# Designing a minibinder against a bacterial DUF4242 domain

The chemical problem at this site is how to grip a surface made largely of small or nonpolar residues. Alanines, glycines and prolines surround a phenylalanine and a methionine, with a few polar side chains and some accessible backbone nearby. A binder has to match that shape while giving any buried polar group a partner.

The target is a bacterial DUF4242 domain-containing protein, possibly just one domain of it: MPQFVIEREMPGAGKLGPEELKGASQGSCNVLRELGPEIQWVHSYVTDDKIYCVYRAPSEELIRKHAVTAGFPANSIAQVRATIDPTTAE

The starting binder is a 66-residue helical miniprotein: SLAYLNLIIRLIESSDSDTELKRYGATLHEILEAAEREGDEAVKRRTYEAFSAILRAKGRIALENQ

Backbone model:
């Protein structure tokens, strides 16, 4: 299944505490449950003012539908073509 | 407009309804598209702040339902 990295402009995201992040994550899971099993949240990286989300989905279109439904921006959506790490150099 | 976005942010922050937040999210996407077409950087920035308010509100509602 294709994998995507979504960049989201979220001013102040890095100031969210553990309880706020827990609540936001629960809210995201509720939306994903409504959309069905075709879209899968892998994880997200929260920085000062952006959130980078990693999803598996059949298309970019479903990723944008999720963003509209959840009320989140999707500043860019990039399909993953390869994953590399130090073992790739071996 | 900035005044309209400020009102939306206050409504988001006080909302206890996931249905309302979905409607505000749809409105924000429309505002962002228009602001991008017009090159209105102040409206764009404020719109992203409003999206952050939605994230916080969804978190608050989820915690209250625990």
């Amino acid at each position: 299944m294709p994998q995507f990295v979504i960049e989201r402009e979220m001013p102040g995201a890095g100031k969210l505490g553990p309880e706020e992040l827990k609540g936001a994550s629960q809210g995201s899971c509720n939306v994903l449950r409504e959309l069905g099993p075709e879209i899968q949240w892998v994880h997200s990286y929260v920085t000062d003012d952006k959130i980078y989300c990693v999803y598996r989905a059949p298309s970019e279109e479903l990723i944008r539908k999720h963003a509209v439904t959840a009320g989140f921006p999707a500043n860019s959506i990039a399909q993953v073509r390869a994953t590399i790490d130090p073992t790739t150099a071996e | 407009s900035l005044a309209y976005l400020n009102l939306i942010i206050r409504l988001i922050e006080s909302s206890d309804s996931d249905t309302e937040l979905k409607r505000y999210g749809a409105t924000l996407h429309e505002i962002l598209e228009a602001a991008e077409r017009e090159g209105d950087e102040a409206v764009k920035r404020r719109t992203y702040e409003a999206f952050s308010a939605i994230l916080r509100a969804k978190g608050r509602i989820a915690l209250e339902n625990q």

All structures and binding outcomes here come from computation, not experiment. Each design mutates the reference, meaning the best binder so far, and is compared with it. Mutations are always in the binder, whose second and third helices face the target.

## Helix 3 and the target's helical face

The first design makes A62->L. Alanine 62, on helix 3, only grazes target G23, Q26 and G27. The mutant is expected to be a much weaker binder, and it cannot be placed reliably on the target. Glycines let helices approach closely, so there is probably too little room for leucine.

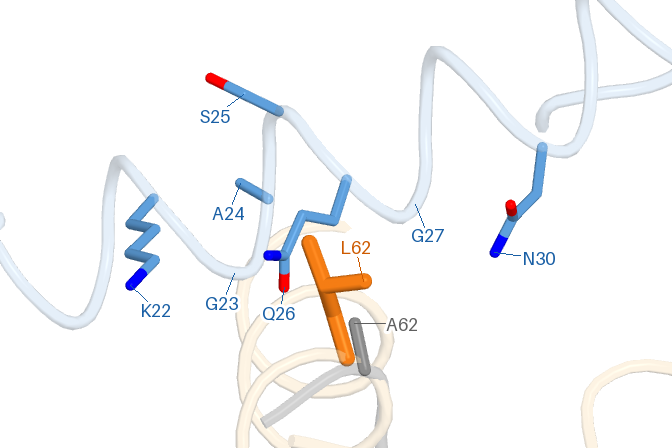
A62->L laid onto the reference pose near target G23, Q26 and G27, with the old side chain gray, the new one orange and target residues blue. Here and below, any dashes link polar atoms that lie close in one sampled model; the description keeps to bonds found in a majority of the models.

Further back along helix 3, L55->M replaces a leucine resting against target M10, A24 and F72. Predicted binding is essentially unchanged, so the reference keeps leucine. Methionine holds those contacts and also reaches target L16 and I51. This nonpolar patch seems to accept either residue, with methionine's extra reach perhaps offset by the cost of ordering a flexible chain.

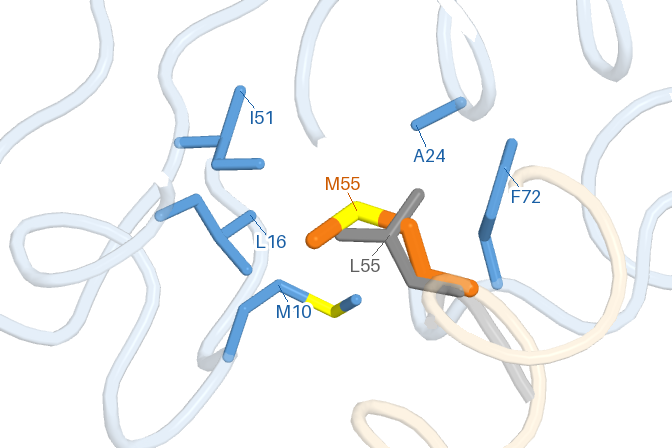
L55->M among target M10, L16, A24, I51 and F72.

## Around target E34 and the P11 loop

The next design pairs K22->Y with E49->W. Binder K22, on helix 2, forms a salt bridge with target E34, while E49, on helix 3, lies against target P11. A weaker binder is expected. Y22 trades the salt bridge for contact with target T69, and W49 still touches only P11. The larger rings apparently gain little, but neither mutation can be blamed separately.

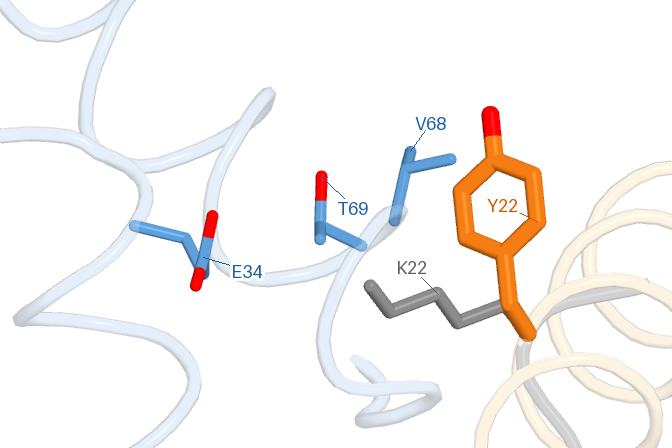
K22->Y near target E34, V68 and T69.

S52->W changes a helix 3 serine that touches target P11 and hydrogen-bonds to its backbone. This one is expected to bind far more weakly. No dependable complex emerges, plausibly because tryptophan cannot reproduce the short hydroxyl's bond and is too bulky to sit so near the loop.

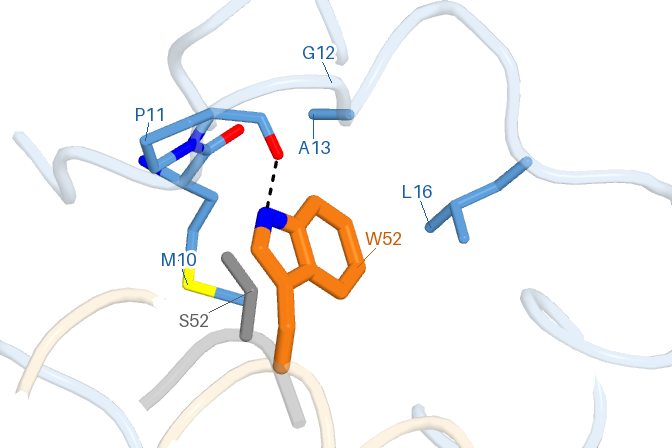
S52->W beside target M10, P11, G12, A13 and L16.

One helical turn away is Y48->Q. The tyrosine spans target E9, P11, P73 and N75, and hydrogen-bonds to N75. The glutamine version is predicted to be a weaker binder. It stays against E9 and P11 and bonds to E9, but loses P73 and N75. Binder K58 also gains a bond to the backbone of target A70. These new bonds seem a poor exchange for a ring that covers two prolines.

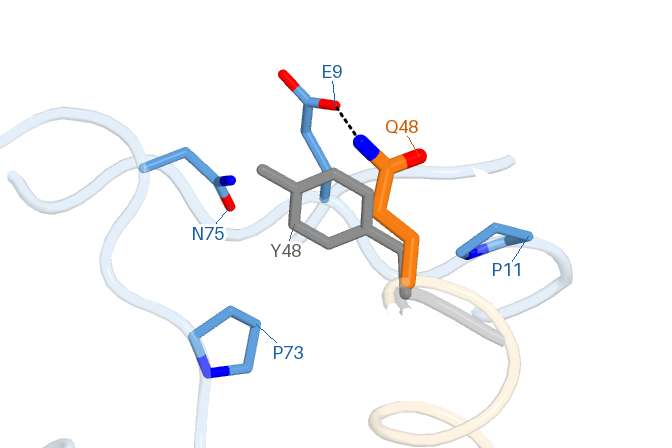
Y48->Q with target E9, P11, P73 and N75.

## The stretch from target A67 to P73

K22->R and F51->I are tried together. The lysine pairs with target E34, and the phenylalanine, on helix 3, lies across target G71, F72 and P73. The pair is expected to make a much weaker binder, with no well-defined docking position. Since arginine keeps the charge, losing the flat ring is the likelier cause, though the design does not isolate it.

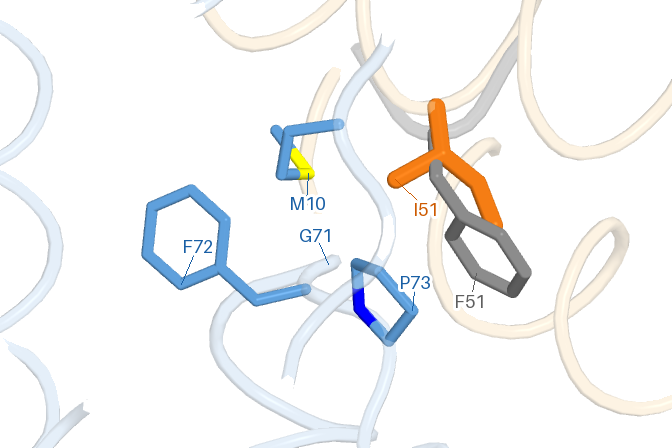
F51->I beside target M10, G71, F72 and P73.

Another design combines F51->Y with I54->S, changing that same ring and a neighbouring isoleucine that touches target G71. Expected binding is weaker. Y51 retains the phenylalanine's partners, but S54 makes no lasting contact. Binder H29 loses its bond to the target F72 backbone, while K58 gains one to target A70. Either the added hydroxyl or the lost nonpolar bulk could be responsible.

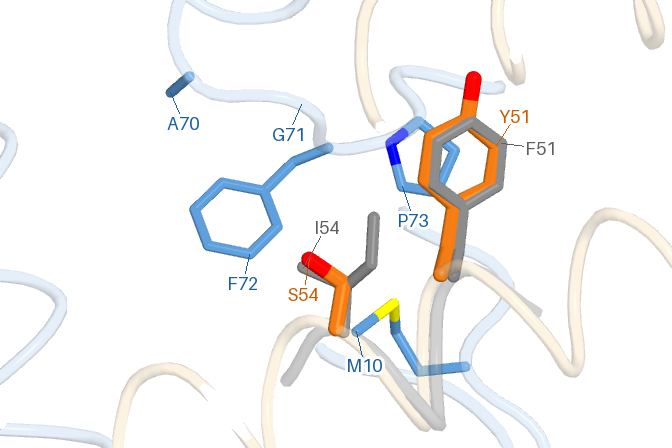
F51->Y and I54->S near target A70, G71, F72 and P73.

On helix 2, H29->V replaces a histidine that leans on target V68 and hydrogen-bonds to the backbone of A67 and F72. The result is expected to be a far weaker binder. Valine touches V68 and G71 but has no polar side-chain atoms to make those bonds. Binder E49 and R56 also lose contact with target P11 and L16, suggesting that the histidine helps seat the whole binder.

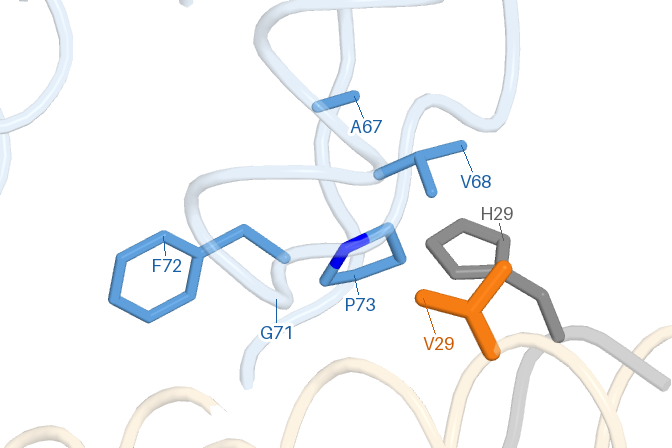
H29->V with target A67, V68, G71, F72 and P73.

K58->Y alters a helix 3 lysine lying against target A70 and F72. This design is expected to be a stronger binder and becomes the reference. Tyrosine stays against F72 and hydrogen-bonds to the A70 backbone. Lysine makes a bond there in some weaker designs too, so the advantage probably involves the ring, which is more rigid and suits these nonpolar neighbours.

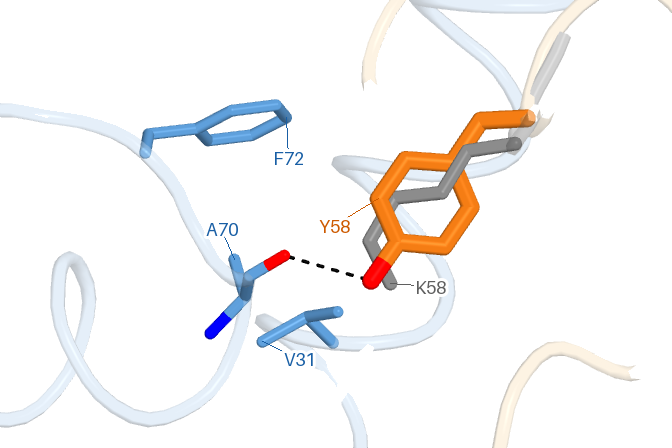
K58->Y beside target V31, A70 and F72.

## Across helices 2 and 3

With Y58 carried forward, the next design makes Y58->D and A62->R. The tyrosine engages target A70 and F72, and the alanine brushes target G23 and Q26. A much weaker binder is expected, and its position on the target is uncertain. Aspartate puts a short, charged group by a nonpolar surface, while arginine may crowd the spot as leucine seemed to. Either could be enough.

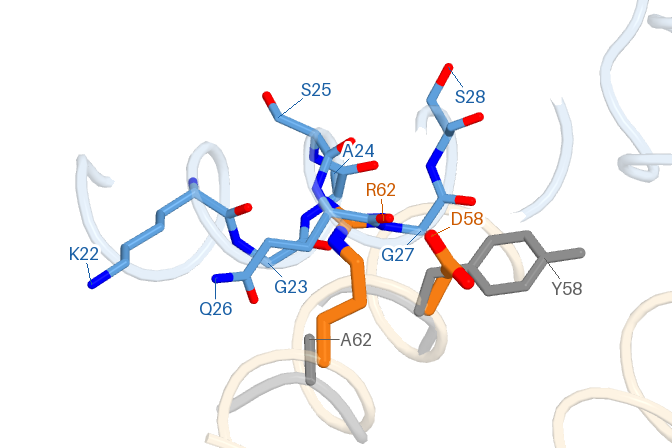
Y58->D and A62->R laid onto the reference pose, with target residues K22 through S28.

H29->L comes paired with Y48->N. In this reference, the histidine touches target V68 and bonds to the F72 backbone, while the tyrosine covers target E9, P11, P73 and N75. Predicted binding falls sharply. L29 touches V68 and G71 without the hydrogen bond, and N48 bonds to E9 but gives up P73 and N75. Binder F51 shifts from target G71 toward M10, and Y58 loses its bond to target A70. Both mutations echo earlier losses, so both may contribute.

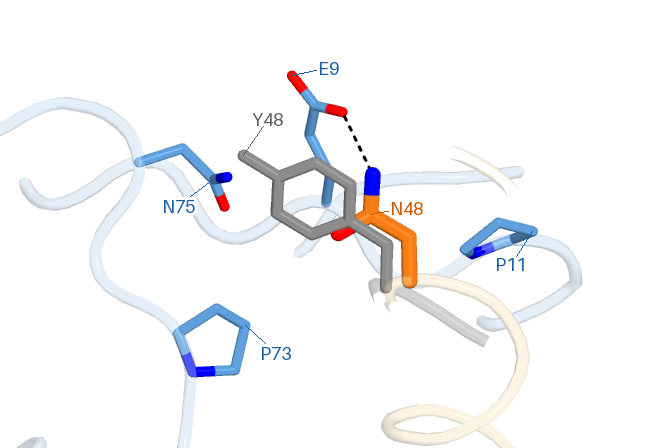
Y48->N with target E9, P11, P73 and N75.

E36->K reverses the charge of a helix 2 residue with no persistent target contact. The mutant is expected to be a weaker binder. Lysine finds no steady partner either, so the contacts do not explain this result.

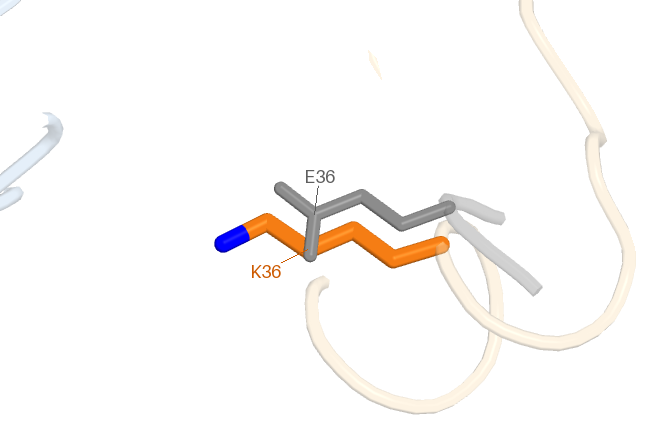
E36->K, with no target residue close enough to be drawn.

On helix 3, S52->D is combined with G59->Q. The serine bonds to the target P11 backbone, and the glycine just skims target E20, G23 and A24. This design is predicted to be a far weaker binder, and no credible pose is found. A charged aspartate cannot donate a hydrogen bond as serine does, and glutamine adds bulk where the chains pass closely. Their effects cannot be separated.

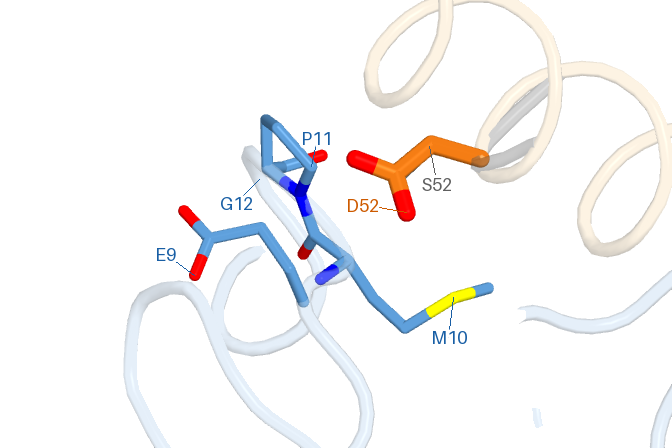
S52->D laid onto the reference pose beside target E9, M10, P11 and G12.

## Helix 2 and the surface around target V68

H29->N exchanges the histidine, which contacts target V68 and the F72 backbone, for a small amide. Much weaker binding is expected. Asparagine only brushes target A67, V68, F72 and P73, while binder F51 picks up target M10. Taken with valine and leucine, this suggests that neither polarity nor nonpolar bulk suffices, and that histidine's ring holds polar atoms at the necessary reach.

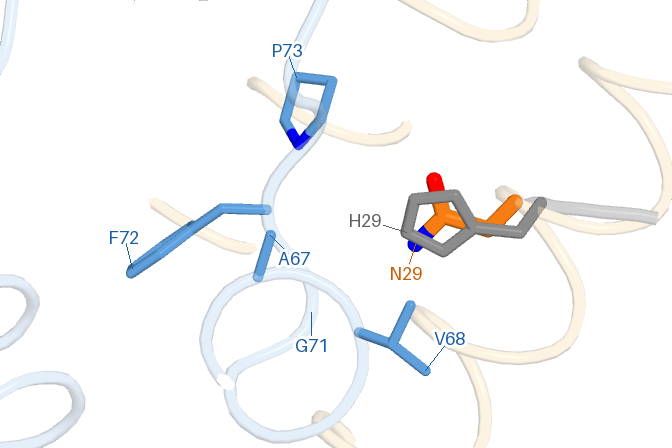
H29->N near target A67, V68, F72 and P73.

K22->M and A26->K are both on helix 2. The original lysine makes the salt bridge to target E34, and the alanine has no stable target contact. Together they are expected to give a stronger binder, which becomes the reference.

M22 rests against target T69, and K26 lightly touches target V68. Binder Y58 gains target V31, and L63 moves from target E19 to G23. Against that, binder S52 and L55 lose packing with target P11 and L16, and D18 comes near the like-charged target E34. A slight reseating may explain the gain. Touching T69 is no guarantee, since Y22 does so in a weaker design, and neither mutation is tested alone.

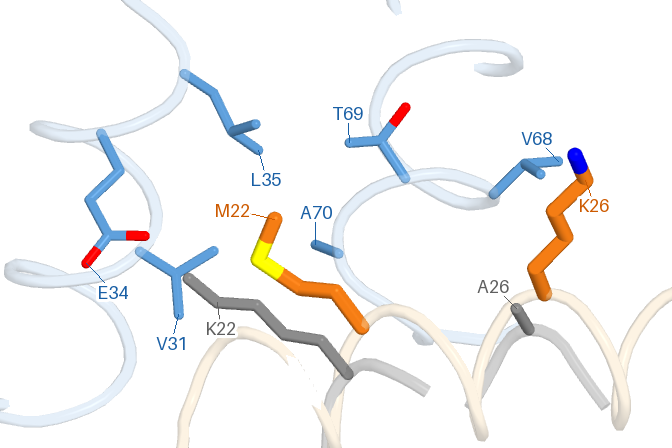
K22->M and A26->K near target V31, E34, V68 and T69.

## Binder positions facing target F72 and P73

Y48->I and F51->V are made on the reference carrying M22, K26 and Y58. The tyrosine reaches from target E9 and P11 to P73 and N75, and the phenylalanine covers target G71, F72 and P73. This combination is expected to be a much weaker binder. No trustworthy pose results, probably because short, branched side chains cannot replace broad rings and are also less comfortable in a helix.

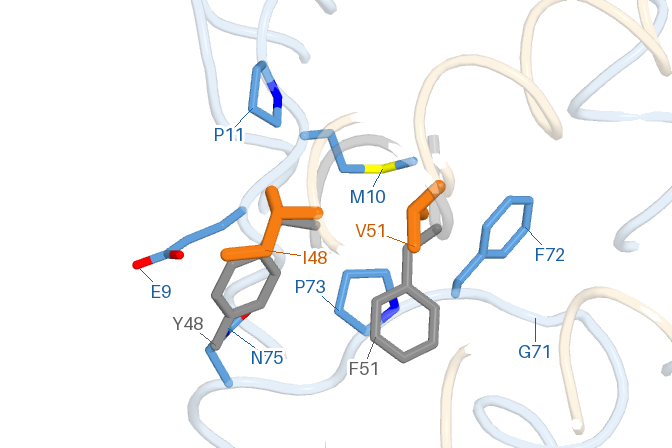
Y48->I and F51->V with target E9, P11, G71, F72, P73 and N75.

H29->N is also tried on this reference, where histidine bonds to the backbone of target A67 and F72 and touches V68. The mutant is again expected to be a far weaker binder. Asparagine makes only glancing contact with target A67, V68, F72 and P73, and binder D18 moves away from target E34. Easing that likely repulsion does not appear to compensate for the lost bonds.

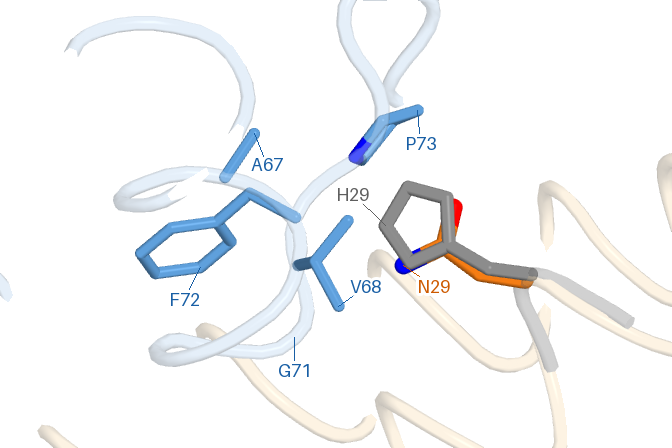
H29->N in the M22/K26 background, near target A67, V68, F72 and P73.

## What the target wants from a binder

The best design carries K22->M, A26->K and K58->Y. It has a confidently modelled interface and is expected to be a much stronger binder than the starting protein.

Its sequence is: SLAYLNLIIRLIESSDSDTELMRYGKTLHEILEAAEREGDEAVKRRTYEAFSAILRAYGRIALENQ

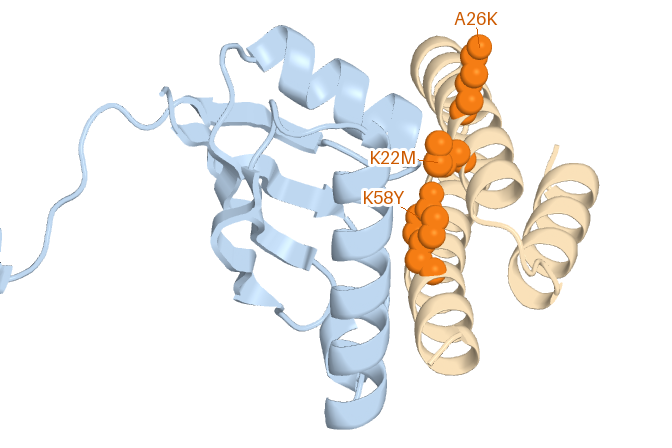
The final complex, with the target pale blue, the binder pale orange and the side chains that differ from the start as orange spheres.

The predictions favor rings that cover the target's nonpolar surface, often while making a hydrogen bond. They favor histidine at binder position 29 for the target A67 and F72 backbone, tyrosine at 48 across target P11, P73 and N75, and tyrosine at 58 against target F72 and the A70 backbone. Phenylalanine at 51 also looks preferable, although it is only changed alongside other residues.

Between the rings, leucine or methionine suits position 55, and serine suits 52, next to the target P11 backbone. Methionine at 22 and lysine at 26 are favored as a pair, even without the salt bridge to target E34.

The predictions argue against enlarging A62 or S52, exchanging H29 for an aliphatic residue or asparagine, and shortening Y48. G59 is probably best left small, on less direct evidence, and E36 is preferred to lysine for reasons the contacts do not reveal.